Designing a minibinder against a halobacterial output domain

This site asks a binder to deal with exposed backbone and a shallow, partly hydrophobic surface at once. A strand edge and a short helical turn offer hydrogen-bonding groups, while the helix beside them presents mostly small side chains. The target is a halobacterial output domain-containing protein from Natronoarchaeum, and the binder has 66 residues. All structures and binding effects here are computed, not measured, and may be mistaken.

Target sequence: MSSTALSDESARTVAEKVVDAISDAEGEAATELTPPLYDAIDPEALDAVTESMNSEGTIAFEYCGHEVRVDGDGEISIDG

Starting binder: MSNHKKKRIEITVDMSKGGSKKALRDSLKMIPDPDTIVDVTLIRPNGTKTTYTINKETFKKLIEKL

The binder's third strand pairs with the target's edge strand, its second helix lies against the target helix spanning Ala45 to Ser52, and its Arg44 and Asn46 reach the target backbone at Tyr38 to Ala40. Each mutant is built on and compared with the best design so far, called the reference.

The first change is T58V. Binder Thr58, in the second helix, packs against target Val49, Ser52 and Met53 and hydrogen bonds to Ser52, including its backbone. Set against the reference, the mutant is predicted to bind less well. Valine still touches Ser52 and Met53 but loses Val49 and the hydrogen bonds. It probably keeps threonine's branched bulk without the hydroxyl that compensates for it.

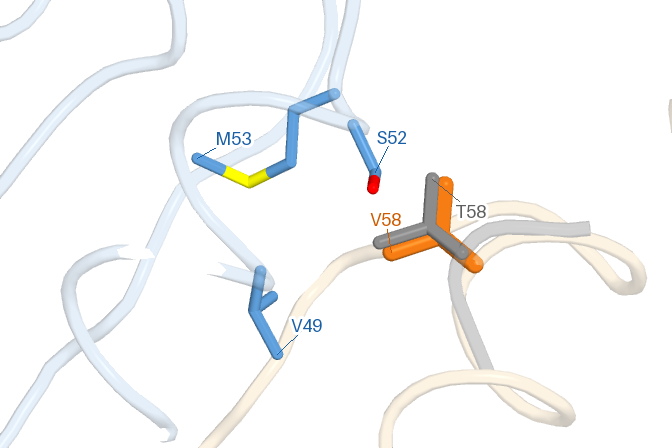
T58V beside target Val49, Ser52 and Met53, with the old side chain gray, the new one orange and target residues blue. These views use one predicted model apiece and draw its polar contacts as dashes; the text follows the consensus of the predictions, so the two can differ.

In N46F/T53Q/L62F, binder Asn46 starts out bonded to the backbone of target Asp39, Thr53 pairs with target Thr58, and Leu62 rests on target Val49. Predicted affinity decreases. The binder docks differently, and none of the new residues holds a contact. Phenylalanine cannot replace asparagine's hydrogen bond and may crowd position 62, but the effects cannot be separated.

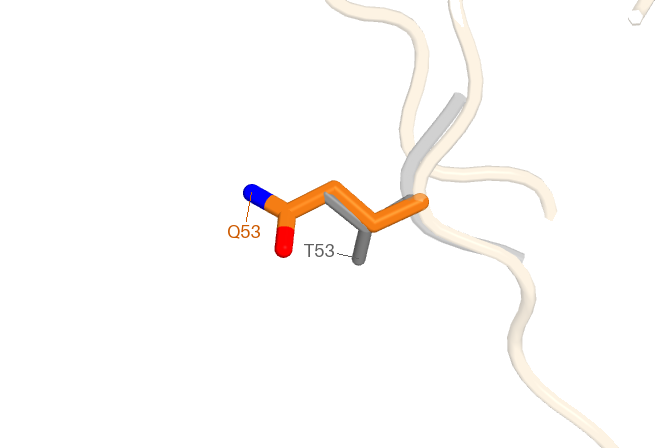
T53Q, with the old binder overlaid on the new pose and no target residue in range.

R44E/K61E/K65R replaces binder Arg44, which bonds to the target backbone at Tyr38 to Ala40 and touches Ile41, along with Lys61 and Lys65, which lie on target Ala48/Ser52 and Ala45/Ala48 respectively. Per the model, affinity is probably unaltered. Yet the pose changes and all three positions lose contact, so the tie says little about their worth in the original arrangement. The reference stays.

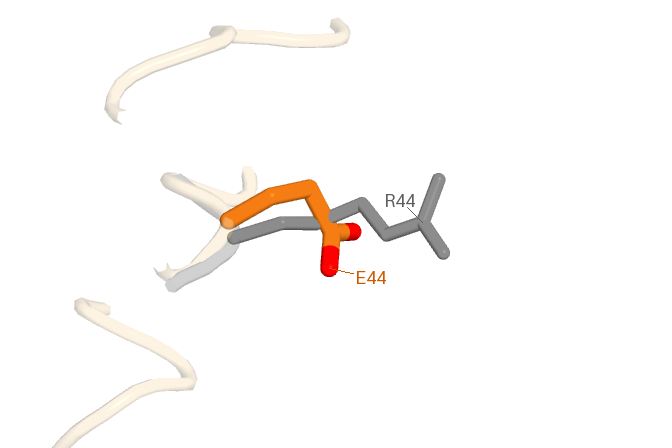
R44E, with the old binder overlaid on the new pose and no target residue nearby.

T48K alters a third-strand threonine that packs on target Ala40. With it in place, modelled binding stays level, and the change is not kept. Lysine also touches Ala40, probably through its aliphatic stem. Binder Asn46 gains a hydrogen bond to target Asp39, while Arg44 loses its bond to the Ala40 backbone.

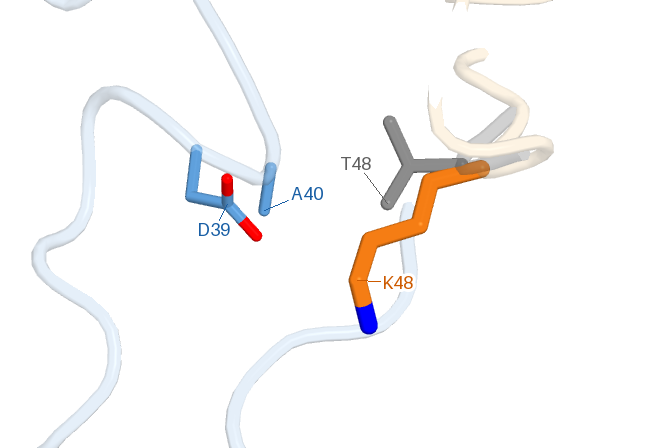
T48K beside target Asp39 and Ala40.

N46M/T58S/L62N changes the binder residues that meet the target's Asp39 backbone, its Val49/Ser52/Met53 patch and Val49, respectively. This mutant's predicted binding is inferior to the reference's. The pose shifts, leaving all three without steady contacts. Losing a hydrogen-bond donor at 46 or placing an amide against hydrophobic Val49 could be responsible, so serine at 58 cannot be judged separately.

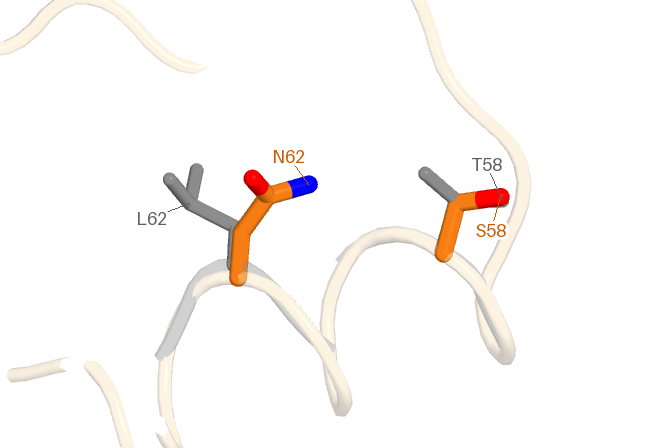
T58S and L62N, with the old binder overlaid on the new pose and no target residue in range.

T58A acts alone on the threonine that bonds to target Ser52 and packs on Val49, Ser52 and Met53. Computed affinity increases, and this mutant becomes the reference. Alanine keeps the packing on Ser52 and Met53, and binder Ile54 now reaches Val49. The hydrogen bonds are evidently dispensable. A small, helix-favoring residue may let the surfaces settle together, whereas valine gives up those bonds without freeing any space.

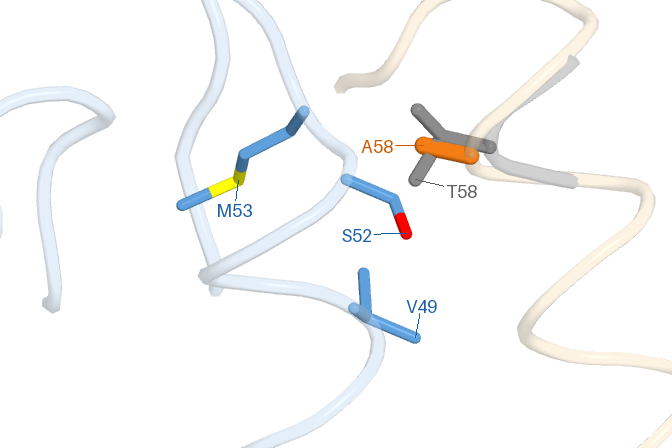
T58A beside target Val49, Ser52 and Met53.

T50V concerns a third-strand threonine lying on target Ile41 and Phe61. The model suggests no real difference in affinity, and threonine stays. Valine, of similar shape, keeps both contacts, and binder Arg44 picks up packing on Ile41. Shape seems to matter more here than the hydroxyl.

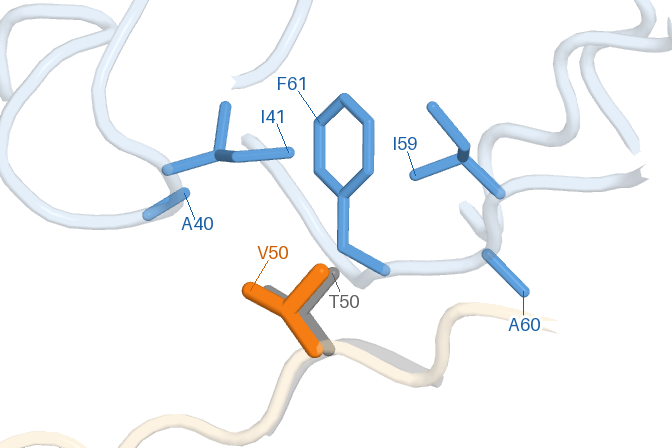
T50V among target Ala40, Ile41, Ile59, Ala60 and Phe61.

In T51I/K61V/K65S, binder Thr51 pairs through its backbone with target Ala60, Lys61 touches Ala48 and Ser52, and Lys65 touches Ala45 and Ala48. With these changes, predicted binding holds steady, and none is retained. Isoleucine preserves the pairing, which needs no particular side chain. Valine adds target Val49 while serine gives up Ala48, so small gains and losses may cancel.

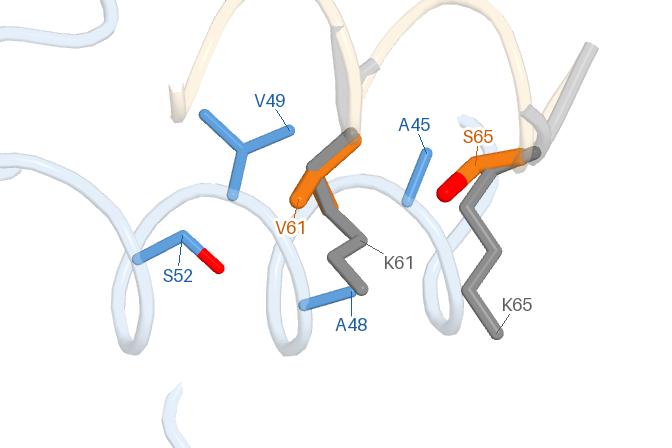
K61V and K65S against target Ala45, Ala48, Val49 and Ser52.

V38I/N55D/E57K involves binder Val38 in the second strand and Glu57 in the second helix, neither in steady contact, and loop residue Asn55, which grazes target Ser52, Met53 and Asn54. The mutant is predicted to bind better and becomes the reference, carrying T58A along. Lys57 packs on target Ser52, Asp55 only brushes Asn54, Ile38 makes no steady contact, and binder Ile54 loses Val49. Aspartate may cap the start of the second helix, and lysine may suit this acidic target, but no change can be credited individually.

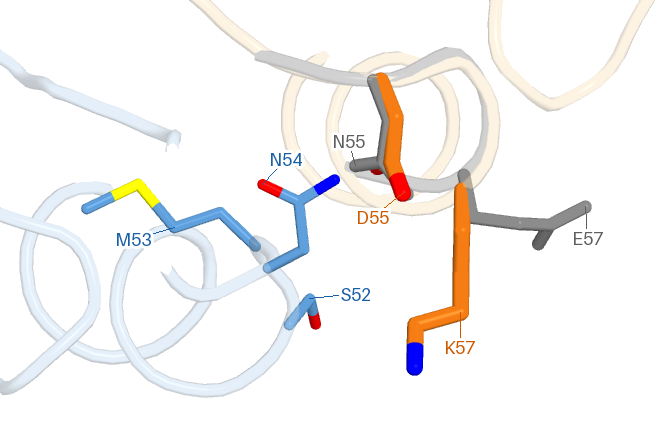
N55D and E57K near target Ser52, Met53 and Asn54.

A58L replaces the alanine nestled against target Ser52 and Met53. Predicted affinity decreases sharply. The binder adopts another pose in which leucine has no steady contact. There is probably too little room for it between the helices.

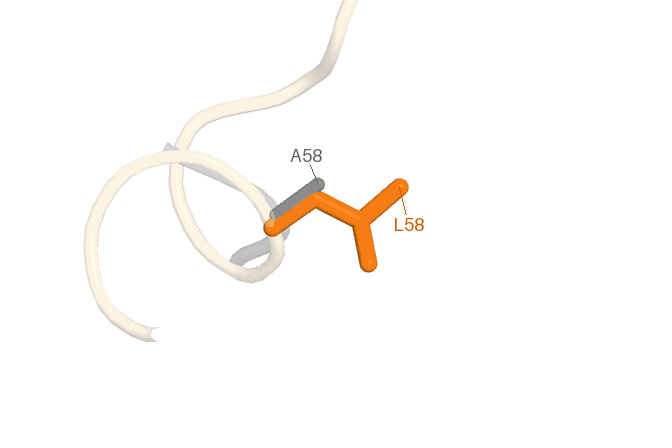
A58L, with the old binder overlaid on the new pose and no target residue nearby.

D55R changes the loop aspartate that only brushes target Asn54. Per the model, it probably lowers affinity a great deal. The pose changes, and arginine finds no lasting partner. So faint an original contact hardly explains the loss, which may instead reflect aspartate's role in shaping the start of the helix.

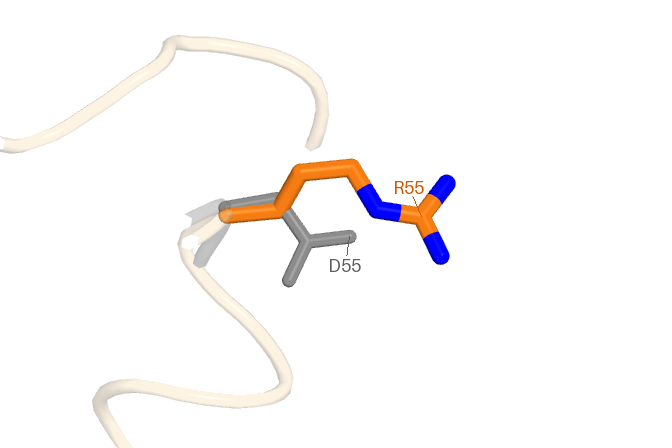
D55R, with the old binder overlaid on the new pose and no target residue in range.

S2N/L28Y/P32D alters binder loop residues Ser2 and Pro32 and first-helix Leu28, none of which steadily touches the target. With these in place, modelled binding falls steeply. The replacements make no steady contacts either, but binder Arg44 loses its bond to the target's Asp39 backbone and Lys57 leaves Ser52. An indirect effect on the binder's fold is plausible, though the contacts do not establish it.

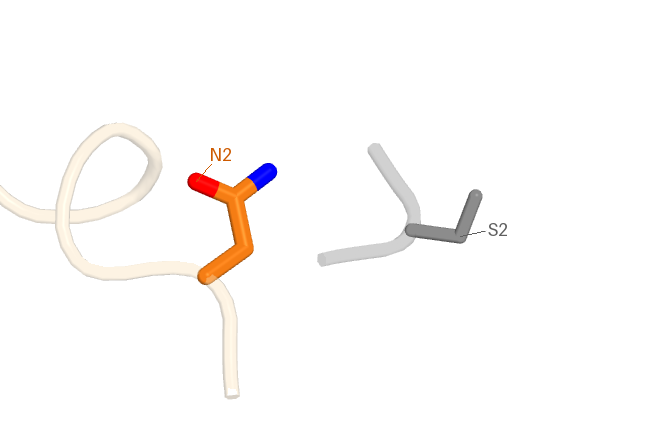
S2N, with the old binder overlaid on the new pose and no target residue nearby.

T50E returns to the threonine resting on target Ile41 and Phe61. Against the reference, predicted binding is weaker. The binder moves, and glutamate holds no contact. Since valine is tolerated here, the likely problem is burying a longer, charged side chain on a hydrophobic patch.

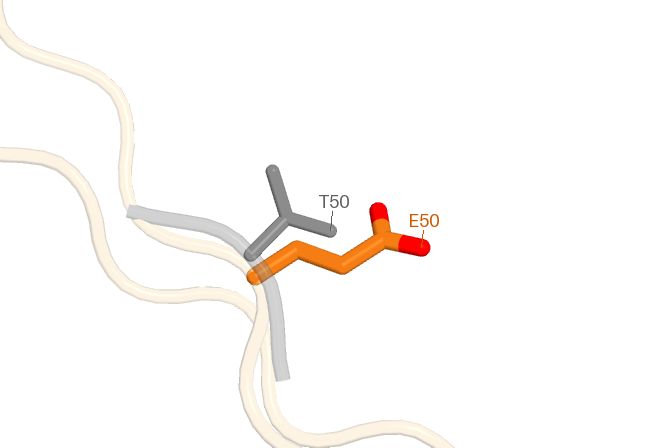
T50E, with the old binder overlaid on the new pose and no target residue in range.

A58V again changes the alanine against target Ser52 and Met53. Computed affinity decreases greatly. The pose is different, and valine makes no steady contact. It did keep some packing in the starting background, but both comparisons suggest that its branched, nonpolar side chain fits poorly here.

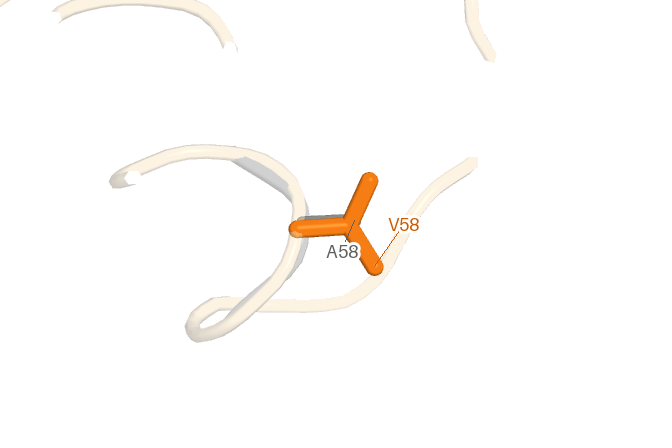
A58V, with the old binder overlaid on the new pose and no target residue nearby.

D55W substitutes the aspartate at the fringe of target Asn54. The model indicates a large loss of affinity. The binder again docks elsewhere, with tryptophan out of steady contact. Arginine and tryptophan differ chemically, but both are big and cap helices poorly, which suggests a need for a short polar residue.

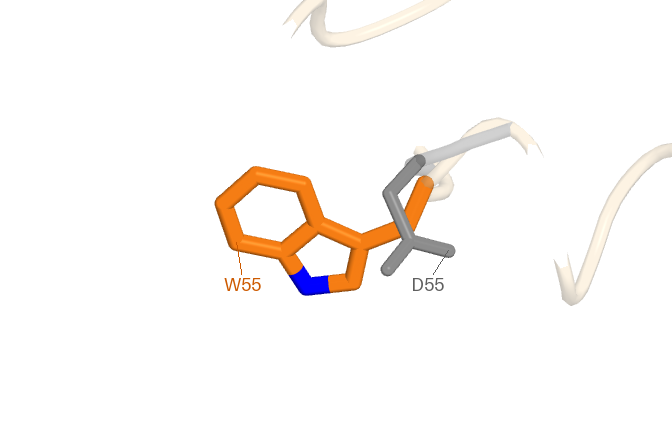
D55W, with the old binder overlaid on the new pose and no target residue in range.

S2N/S27I/K61V changes binder Ser2 and first-helix Ser27, both without steady contacts, and Lys61, which lies on target Ala48 and Ser52. Predicted binding stays level, so the reference stands. Valine keeps those contacts and again adds Val49, binder Lys57 loses Ser52, and the other replacements stay out of contact. The tolerance of S2N here points to L28Y or P32D as the likelier cause of the earlier drop.

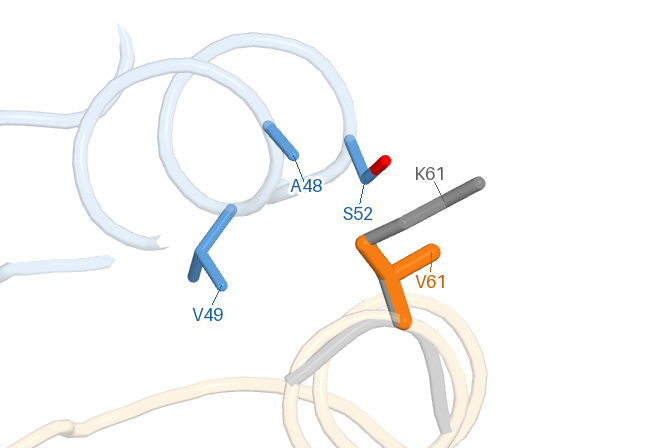
K61V against target Ala48, Val49 and Ser52.

K49M changes a third-strand lysine that skims target Ala60, Phe61 and Glu62. In predicted binding, the mutant is indistinguishable from the reference and is not adopted. Methionine skims the same residues, so the charge seems to contribute little. Binder Lys57 again loses Ser52 at no evident cost.

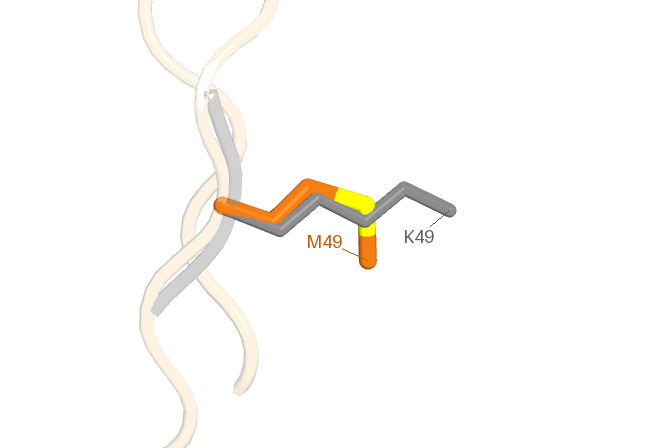
K49M, with no target residue close enough to be drawn.

T51E/K57I/A58L replaces binder Thr51, paired with target Ala60, Lys57, which touches Ser52, and Ala58, which touches Ser52 and Met53. Predicted affinity decreases markedly. The pose changes and all three lose contact. A58L alone causes a large drop, so it could account for this result, leaving the other changes unresolved.

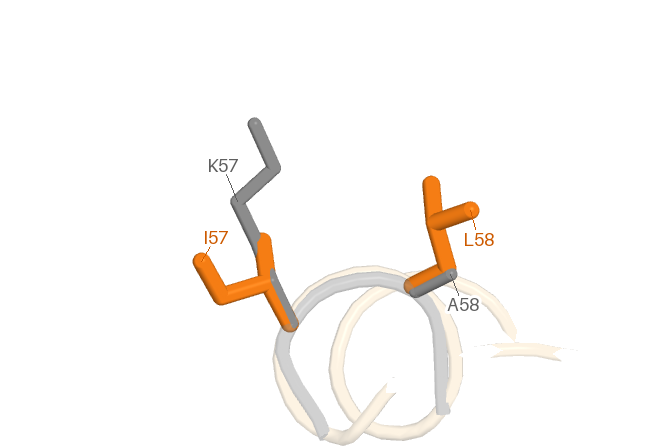
A58L and K57I, with the old binder overlaid on the new pose and no target residue nearby.

The best design overall is V38I/N55D/E57K/T58A. It is predicted to bind far better than the start, with a confidently modelled interface that also includes a salt bridge from binder Lys6 to target Glu56.

Final binder: MSNHKKKRIEITVDMSKGGSKKALRDSLKMIPDPDTIIDVTLIRPNGTKTTYTIDKKAFKKLIEKL

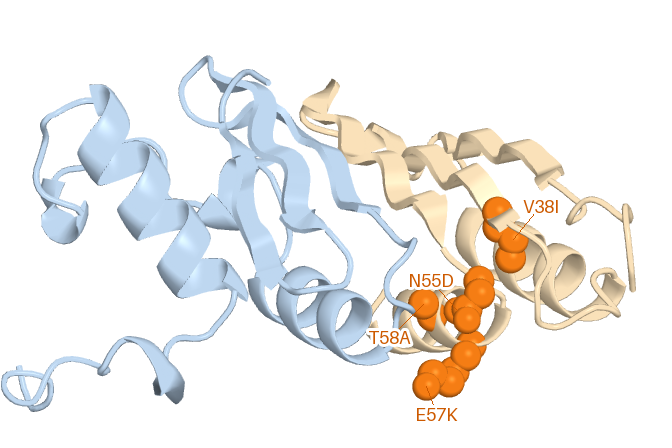
The final complex, with the target pale blue, the binder pale orange and side chains that differ from the start as orange spheres.

The predictions favor a binder that extends the target's sheet and lays a helix closely alongside it. Binder Thr51 and Thr53 supply backbone pairing to target Ala60 and Thr58. Binder Tyr52, Ile54 and Leu62 cover the target's hydrophobic Val49, Met53 and Ile59, while Arg44 and Asn46 donate hydrogen bonds to its backbone at Tyr38 to Ala40. None of these is tested alone, so the case for keeping them is mainly structural.

The clearest predicted preferences are for alanine at binder position 58, facing target Ser52 and Met53, and a compact, uncharged threonine or valine at 50, facing Ile41 and Phe61. Position 55 favors a short polar residue such as aspartate, which does best in the company of Ile38 and Lys57. Positions 48, 49, 61 and 65 appear more permissive. The models argue against valine or leucine at 58, glutamate at 50, large side chains at 55, and the combination of L28Y and P32D, even though those two sit away from the interface.